Student: The target is a response regulator receiver protein from Herpetosiphon: MRAASMAKSIMIIARTAAIPFIAEELTEHGYFPYCCDSIQLALDTVYQLNPDLILIIDHFIEGFRDPLEIYFYTRQHLNQAVPVIFVSFRHIPETLAQLDLDCFTLLEMEIAMNTIYQLLAD

The starting binder is an antibody Fv: VH: EVQLVQSGAEVKKPGSSVKVSCKASGGTSRRYLVSWVRQAPGQGLEWMGVIAAPGSPANYAQKFQGRVTITADESTSTAYMELSSLRSEDTAVYYCARSPSWLVAMFVLYYWGQGTLVTVSS VL: NFMLTQPHSVSESPGKTVTISCTRSSGSIGDFLVQWYQQRPGSAPTTVIYDDSKRPSGVPDRFSGSIDSSSNSASLTISGLKTEDEADYYCQSLGDDPDDWVFGGGTKLTVL

This is the structural model for those sequences.
């Protein structure tokens, strides 16, 4: 469609104190952030929102998959594979390396943000 | 160069409250996290909580939940920590500490204030 | 819900190498980010290592950090010891809850 397009939307799933800064940064880059403070809220909304990207900032504990439930949901239920970026309060376990998502630590937030911009470019 | 200047030492009675200020100057980033850390005499460091933006919810260590309130005032570049229901074991030096920005080293306590001694005695 | 245990004190001669350990009581140390802070007497802490092994600008490369999964510990290593390195050193890590920040008990380094 060569006419005006809607701003791309980004679902943010996080409870960190940094959420206002993330939302401000994404808005300044022309994206529409939608913030969820729980996986359940994300699951309840992701189909209707149909986001262009999902950013998860959370802990991953080996064998506990609540933060990844939204990733599997999108692969199973949305029309296209939505890019997922995971930023972890912990080191990234090898098991996440086998999934089709980009993983970063909290100290790599600049790289994670730049990856969002690259993935959503035209 | 970020500098953090804290309010002066205080002497308090048990059961009262104290509010310590932390004014930032220098630096160019407007997006950073401020943490509060205390150190009892002869003891180690103890994290209390963190705040990102004025008016946003702060996050608190479980030990202090219900007694500590962390706030920020953007117009003065000042963060505050208020500890209520003071006891003698709350006698400590209270530090503010912050990251350079949320993008580079979000949760690294890179810059530290000079500390504020709070003495709680009957 | 976990503790970080450090030796109370360590000492070594100038020019030598010292290692300060930081042992995690529960959960795998390799799953968590570890920071190290230096506190000289009468001064506020400063960061010498973050993200296990990275140095802030201005910290000399004789400071290094590492993780040993077999002992469930992090280590701060200071080579080429100088008298100015005499300080208290604290490790810090995150827990399973979003805001579960824990410091080690601290280690007093004496440079003899």
């Amino acid at each position: 469609m060569r006419a005006a397009s809607m701003a791309k939307s980004i679902m943010i799933i996080a409870r960190t104190a940094a959420i206002p800064f993330i939302a401000e940064e994404l808005t300044e880059h022309g994206y529409f952030p939608y913030c969820c403070d729980s996986i359940q809220l994300a699951l309840d909304t992701v189909y209707q929102l149909n986001p262009d990207l999902i950013l998860i900032i959370d802990h991953f504990i080996e064998g506990f998959r609540d933060p990844l439930e939204i990733y599997f949901y999108t692969r199973q239920h949305l029309n296209q594979a939505v890019p997922v970026i995971f930023v972890s309060f912990r080191h990234i376990p090898e098991t996440l390396a086998q999934l089709d998502l980009d993983c970063f630590t909290l100290l790599e937030m600049e790289i994670a943000m730049n990856t969002i911009y690259q993935l959503l470019a035209d | 160069e970020v500098q953090l200047v804290q309010s002066g030492a205080e002497v308090k009675k048990p059961g009262s409250s104290v509010k310590v200020s932390c004014k930032a100057s220098g630096g160019t980033s407007r997006r950073y996290l401020v943490s509060w850390v205390r150190q009892a005499p002869g003891q180690g460091l103890e994290w209390m909580g963190v705040i990102a933006a004025p008016g946003s919810p702060a996050n608190y260590a479980q030990k202090f939940q219900g007694r500590v309130t962390i706030t920020a005032d953007e117009s003065t570049s000042t963060a505050y920590m208020e500890l209520s229901s003071l006891r003698s074991e709350d006698t400590a030096v209270y530090y503010c500490a912050r990251s350079p920005s949320w993008l580079v080293a979000m949760f690294v306590l890179y810059y530290w204030g000079q500390g504020t001694l709070v003495t709680v005695s009957s | 819900n976990f503790m970080l245990t450090q030796p109370h004190s360590v000492s070594e001669s100038p020019g030598k190498t010292v290692t300060i350990s930081c042992t995690r009581s529960s959960g795998s140390i390799g799953d968590f980010l570890v920071q190290w802070y230096q506190q000289r007497p009468g001064s506020a802490p400063t960061t010498v290592i973050y993200d296990d092994s990275k140095r802030p600008s201005g910290v000399p490369d004789r400071f290094s950090g590492s993780i040993d999964s077999s002992s469930n510990s992090a280590s701060l290593t200071i080579s080429g010891l100088k008298t100015e390195d005499e300080a208290d050193y604290y490790c810090q890590s995150l827990g399973d809850d979003p805001d579960d920040w824990v410091f080690g008990g601290g280690t007093k380094l004496t440079v003899l």

How does it sit on the target?

Tutor: All structures and binding effects here are inferred by computation, not observed. H: and L: mark the binder's heavy and light chains, target residues have no prefix, and numbering is sequential along each chain.

H:Arg30 and H:Arg31 form salt bridges with an acidic helix face comprising Glu24, Glu25 and Glu28. Nearby, H:Ala52 and H:Ala53 touch Phe21. From CDR-H3, H:Trp102 nestles among Phe21, Ile22, Glu25, Met109 and Met113. The light chain covers the loops bearing Phe89, Arg90 and Leu107, with L:Asp96 paired to Arg90.

Student: What does the first step, H:A52V with H:F107G, do?

Tutor: It is expected to hurt badly. H:Ala52 lay against Ala17 and Phe21, and H:Phe107 against Phe89 and Leu106, but the variant cannot be placed reliably. Valine may crowd one site while glycine empties the other; the effects cannot be separated.

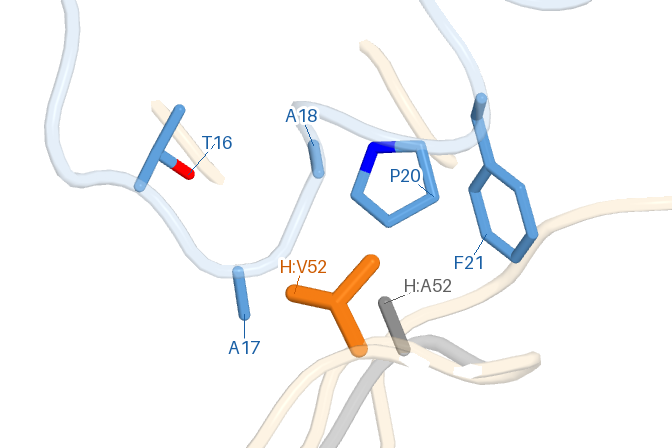
H:A52V is overlaid on the earlier pose near Ala17 and Phe21, with the old side chain gray, the new one orange and target residues blue. Here and below, any dashes link polar atoms that lie close in one sampled model; a bond that most other predictions lack is treated as absent in the text.

Student: What about H:A52I with H:V104W?

Tutor: This variant is predicted to bind far more weakly, and its position is uncertain. Both changes add bulk, one beside Ala17 and Phe21, the other where H:Val104 grazed Leu107. Crowding at either site is plausible.

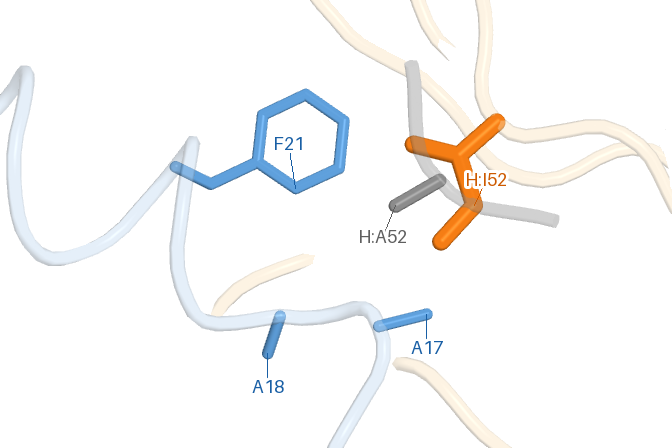
H:A52I is shown with Ala17, Ala18 and Phe21.

Student: And H:L103R?

Tutor: It is predicted to be harmless, without improving on the parent sequence. Leucine rested against Met109 and Glu110, whereas arginine forms a salt bridge with Glu25, and the CDR-H2 contacts shift. The new charge pair may roughly repay the lost packing.

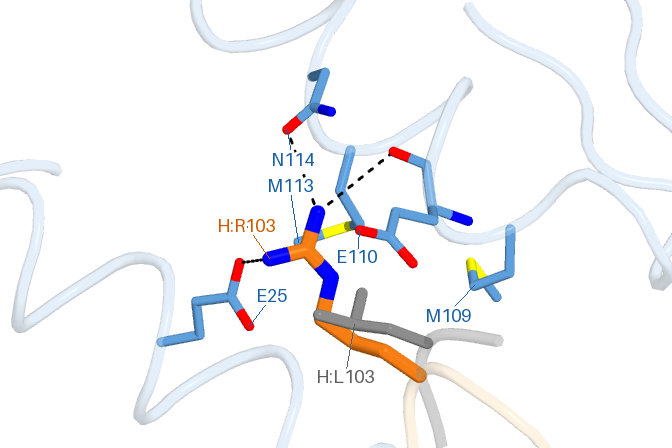
H:L103R is shown with Glu25, Met109 and Glu110.

Student: How does H:W102F fare?

Tutor: It is expected to make little difference, so it is not kept. The smaller ring holds Phe21, Ile22 and Glu25 but gives up Met109 and Met113. Contacts elsewhere rearrange, with H:Pro54 reaching Phe21 and L:Leu33 reaching His91, which may compensate.

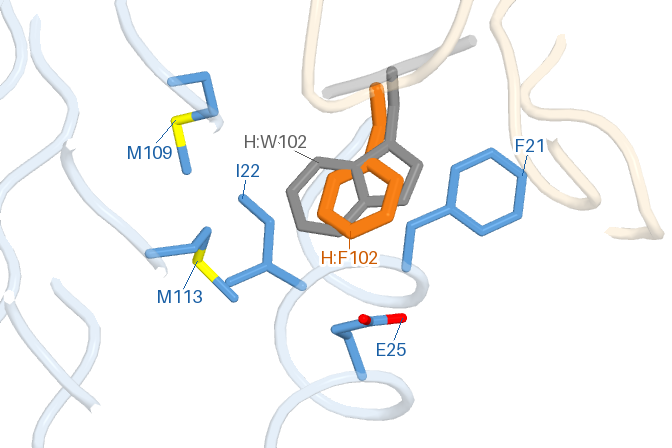
H:W102F is shown among Phe21, Ile22, Met109 and Met113.

Student: What follows from H:R31L with H:V104R?

Tutor: The pair is predicted to diminish binding. No dependable pose emerges, but leucine cannot reproduce the salt bridges from H:Arg31 to Glu24, Glu25 and Glu28. Putting a charge near Leu107 could also contribute.

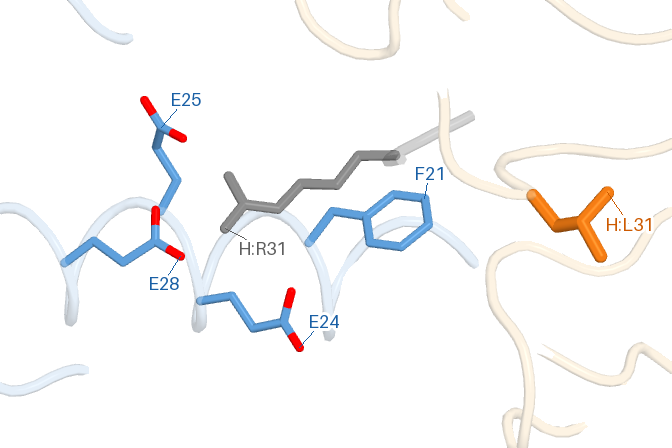
H:R31L is overlaid on the earlier pose beside Glu24, Glu25 and Glu28.

Student: And H:L33M with L:Y50P?

Tutor: Predicted binding stays about level, and neither change is kept. H:Leu33 leaned on Ala17, while methionine only skims Ala17, Ala18 and Phe21. Neither L:Tyr50 nor its replacement touches the target consistently. L:Phe32 shifts from Arg90 to Phe89, and L:Asp96 loses its salt bridge, at no evident net cost.

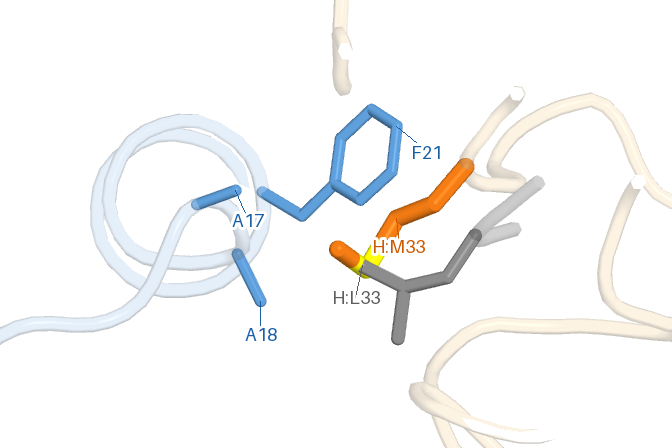
H:L33M is shown with Ala17, Ala18 and Phe21.

Student: What does L:L33F do?

Tutor: It is expected neither to help nor to hurt, so leucine stays. The ring keeps the Leu107 contact and also reaches Phe89, Arg90, His91 and Thr105. The contacts do not explain why this wider footprint brings no gain.

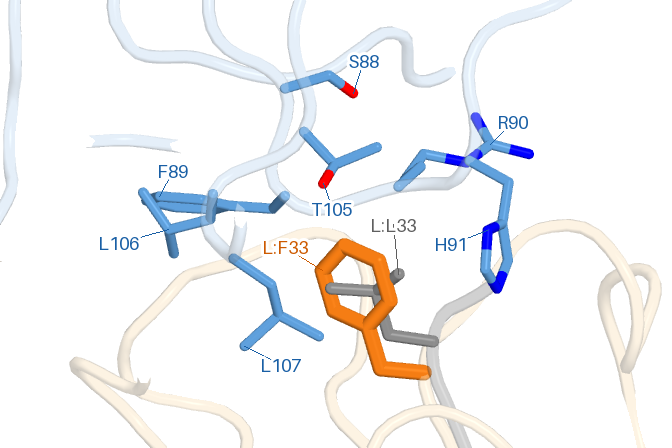
L:L33F is shown with Phe89, Arg90, His91 and Leu107.

Student: How about H:P54I?

Tutor: It is predicted to boost binding, and it joins the parent sequence. Proline had no stable contact, whereas isoleucine lies against Pro20 and Phe21. Covering this nonpolar patch probably outweighs what is lost: H:Ala52 leaves Ala17, H:Ala53 leaves Phe21, and L:Asp96 no longer pairs with Arg90.

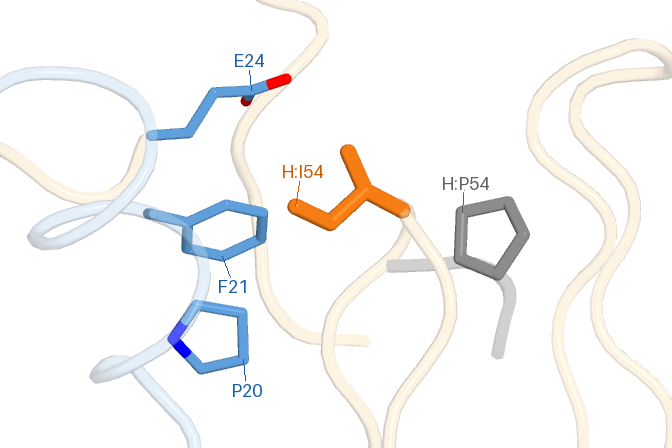
H:P54I is shown near Pro20 and Phe21, with the old binder overlaid on the new pose.

Student: With H:Ile54 in place, what does H:W102F do?

Tutor: Here it is predicted to be harmful. Phenylalanine retains Phe21, Ile22, Glu25 and Met113 but loses Met109. That contact also disappeared when the same change was harmless, so it cannot be the whole explanation. The value of the larger ring seems to depend on the surrounding sequence.

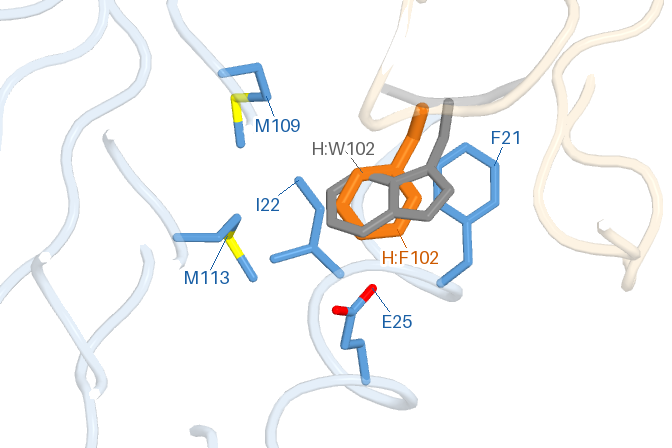
H:W102F is shown with Phe21, Glu25, Met109 and Met113.

Student: And H:W102F together with L:D31N?

Tutor: That combination is predicted to bind more weakly. Met109 is again lost by the ring, and L:Asp31, which pairs with Arg90 in this parent sequence, becomes a neutral asparagine against His91. H:Glu74 also comes near the like-charged Glu24. Since H:W102F alone is already unfavorable, the asparagine's share is unclear.

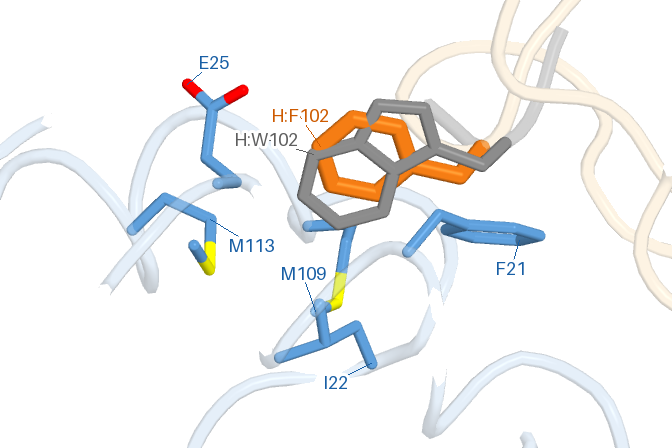
H:W102F is shown beside Phe21, Ile22 and Met109.

Student: What happens with H:R30V?

Tutor: It is expected to hurt. Arginine formed salt bridges with Glu24 and Glu28, while the short, uncharged valine finds no lasting partner. Losing that attraction is the likely cause, despite a new backbone hydrogen bond between L:Asp96 and His59.

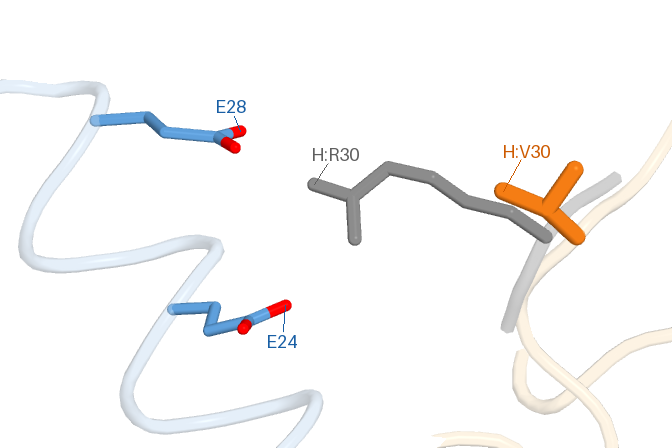
H:R30V is shown with Glu24 and Glu28.

Student: And L:G30Y?

Tutor: It is predicted to be harmless but no better, so glycine stays. Glycine only brushed His91; tyrosine rests against it and adds a backbone hydrogen bond. Why these additions bring no advantage is not apparent.

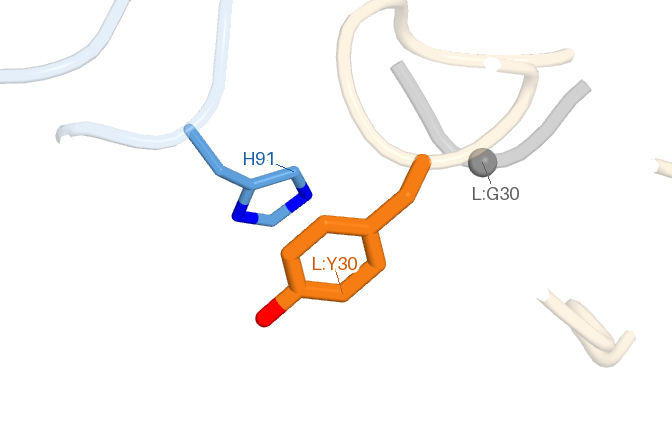
L:G30Y is shown beside His91.

Student: What about H:Y32I with H:A52M?

Tutor: This step is predicted to diminish binding sharply, leaving no trustworthy pose. H:Tyr32 was at the fringe of Phe21, with H:Ala52 directly against it. Valine, isoleucine and methionine in place of H:Ala52 all accompany large predicted losses, suggesting limited room, although each comes with another change.

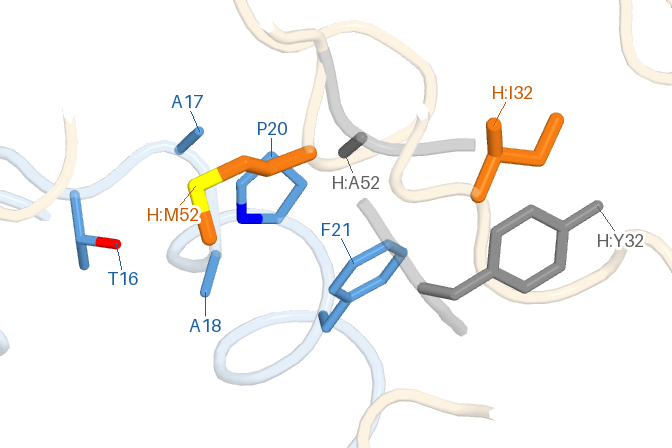
H:A52M and H:Y32I are overlaid on the earlier pose near Ala17, Pro20 and Phe21.

Student: How does H:Y32D with L:D31Y turn out?

Tutor: It is predicted to be very harmful. L:Tyr31 touches Ile61 instead of pairing with Arg90, though L:Asp52 takes up that role. H:Asp32, like the tyrosine, hardly reaches Phe21, but H:Arg31 loses Glu24 and H:Ile54 loses Pro20. A negative charge near the acidic helix may unsettle these loops, but neither change is isolated.

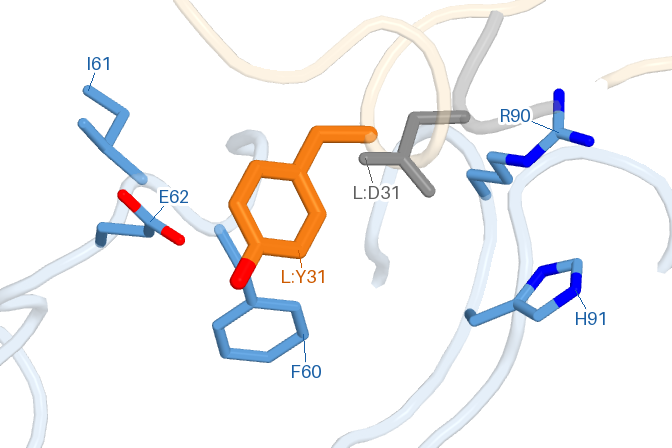
L:D31Y is shown with Ile61, Arg90 and His91.

Student: What do L:F32L and L:P98V do together?

Tutor: They are expected to help greatly, and both enter the parent sequence. L:Phe32 only grazed Arg90, while leucine settles against it and makes a backbone hydrogen bond to His91. L:Pro98 touched His59, whereas valine meets Thr16 and Phe89.

Elsewhere, H:Met106 gains Leu106 and H:Phe107 moves from Phe89 to Leu107. The salt bridges from H:Arg30 to Glu28 and L:Asp31 to Arg90 are lost, and L:Arg24 comes near Arg90's like charge. A smaller side chain and release from proline's backbone constraint may let the light-chain loops seat more closely, but the credit belongs to the pair.

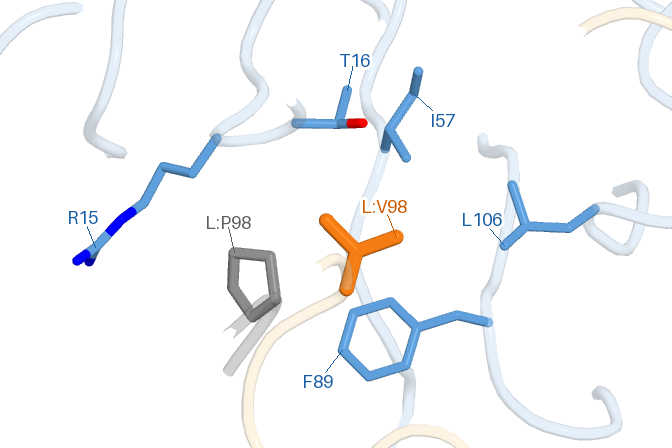
L:P98V is shown near Thr16 and Phe89, with the old binder overlaid on the new pose.

Student: And H:N59L with L:D99S?

Tutor: That variant is predicted to bind much more weakly. L:Asp99 hydrogen-bonded to Thr16 and the backbone of Ala17, and the shorter serine holds neither. H:Leu59 touches both more fully than asparagine did, but its side chain cannot hydrogen-bond. H:Met106 and H:Phe107 also lose their recent gains. Loss of the polar anchor is a plausible cause, though leucine may contribute.

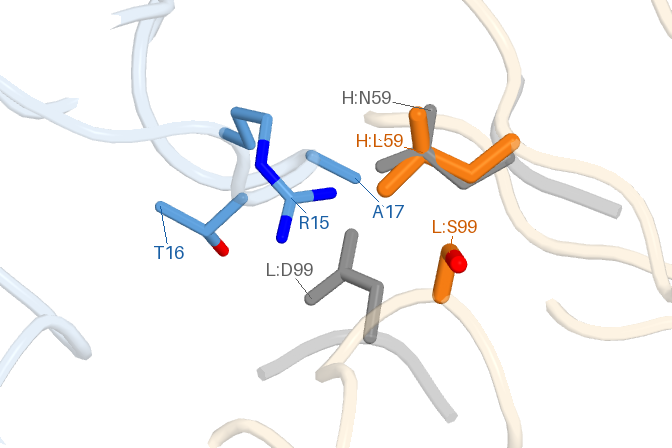
H:N59L and L:D99S are shown with Arg15, Thr16 and Ala17.

Student: Which design comes out best overall?

Tutor: The one carrying H:P54I, L:F32L and L:P98V, which has a confidently modelled interface and is predicted to bind far more tightly than the start: VH: EVQLVQSGAEVKKPGSSVKVSCKASGGTSRRYLVSWVRQAPGQGLEWMGVIAAIGSPANYAQKFQGRVTITADESTSTAYMELSSLRSEDTAVYYCARSPSWLVAMFVLYYWGQGTLVTVSS VL: NFMLTQPHSVSESPGKTVTISCTRSSGSIGDLLVQWYQQRPGSAPTTVIYDDSKRPSGVPDRFSGSIDSSSNSASLTISGLKTEDEADYYCQSLGDDVDDWVFGGGTKLTVL

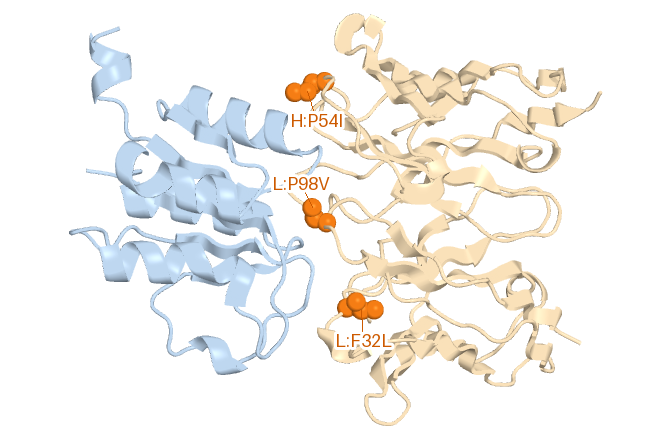
The final complex shows the target in pale blue and the binder in pale orange, with side chains that differ from the start as orange spheres.

Student: So what does this target want from a binder?

Tutor: The predictions favor positive charge facing Glu24, Glu25 and Glu28. H:Arg31 supplies it in the final design, and H:Arg30 is preferred over valine in an earlier one. Beside that, they favor nonpolar cover: H:Ile54 over Pro20 and Phe21, and a large aromatic, H:Trp102, spanning from Phe21 to Met109 and Met113. H:Met106 and H:Phe107 extend that cover to Leu106 and Leu107.

On the light chain, they favor the aliphatic pair L:Leu32 and L:Val98 around Arg90, Phe89 and Thr16, with backbone hydrogen bonds to Arg90 and His91. They also support keeping a hydrogen-bond acceptor, L:Asp99, beside Thr16 and Ala17.

With the caution that the evidence comes from paired changes, they argue against enlarging H:Ala52, stripping H:Phe107 to glycine, replacing H:Tyr32 with an acid, or giving up the polar contacts of H:Arg31 and L:Asp99. Extra aromatic contact around His91 offers no predicted gain by itself.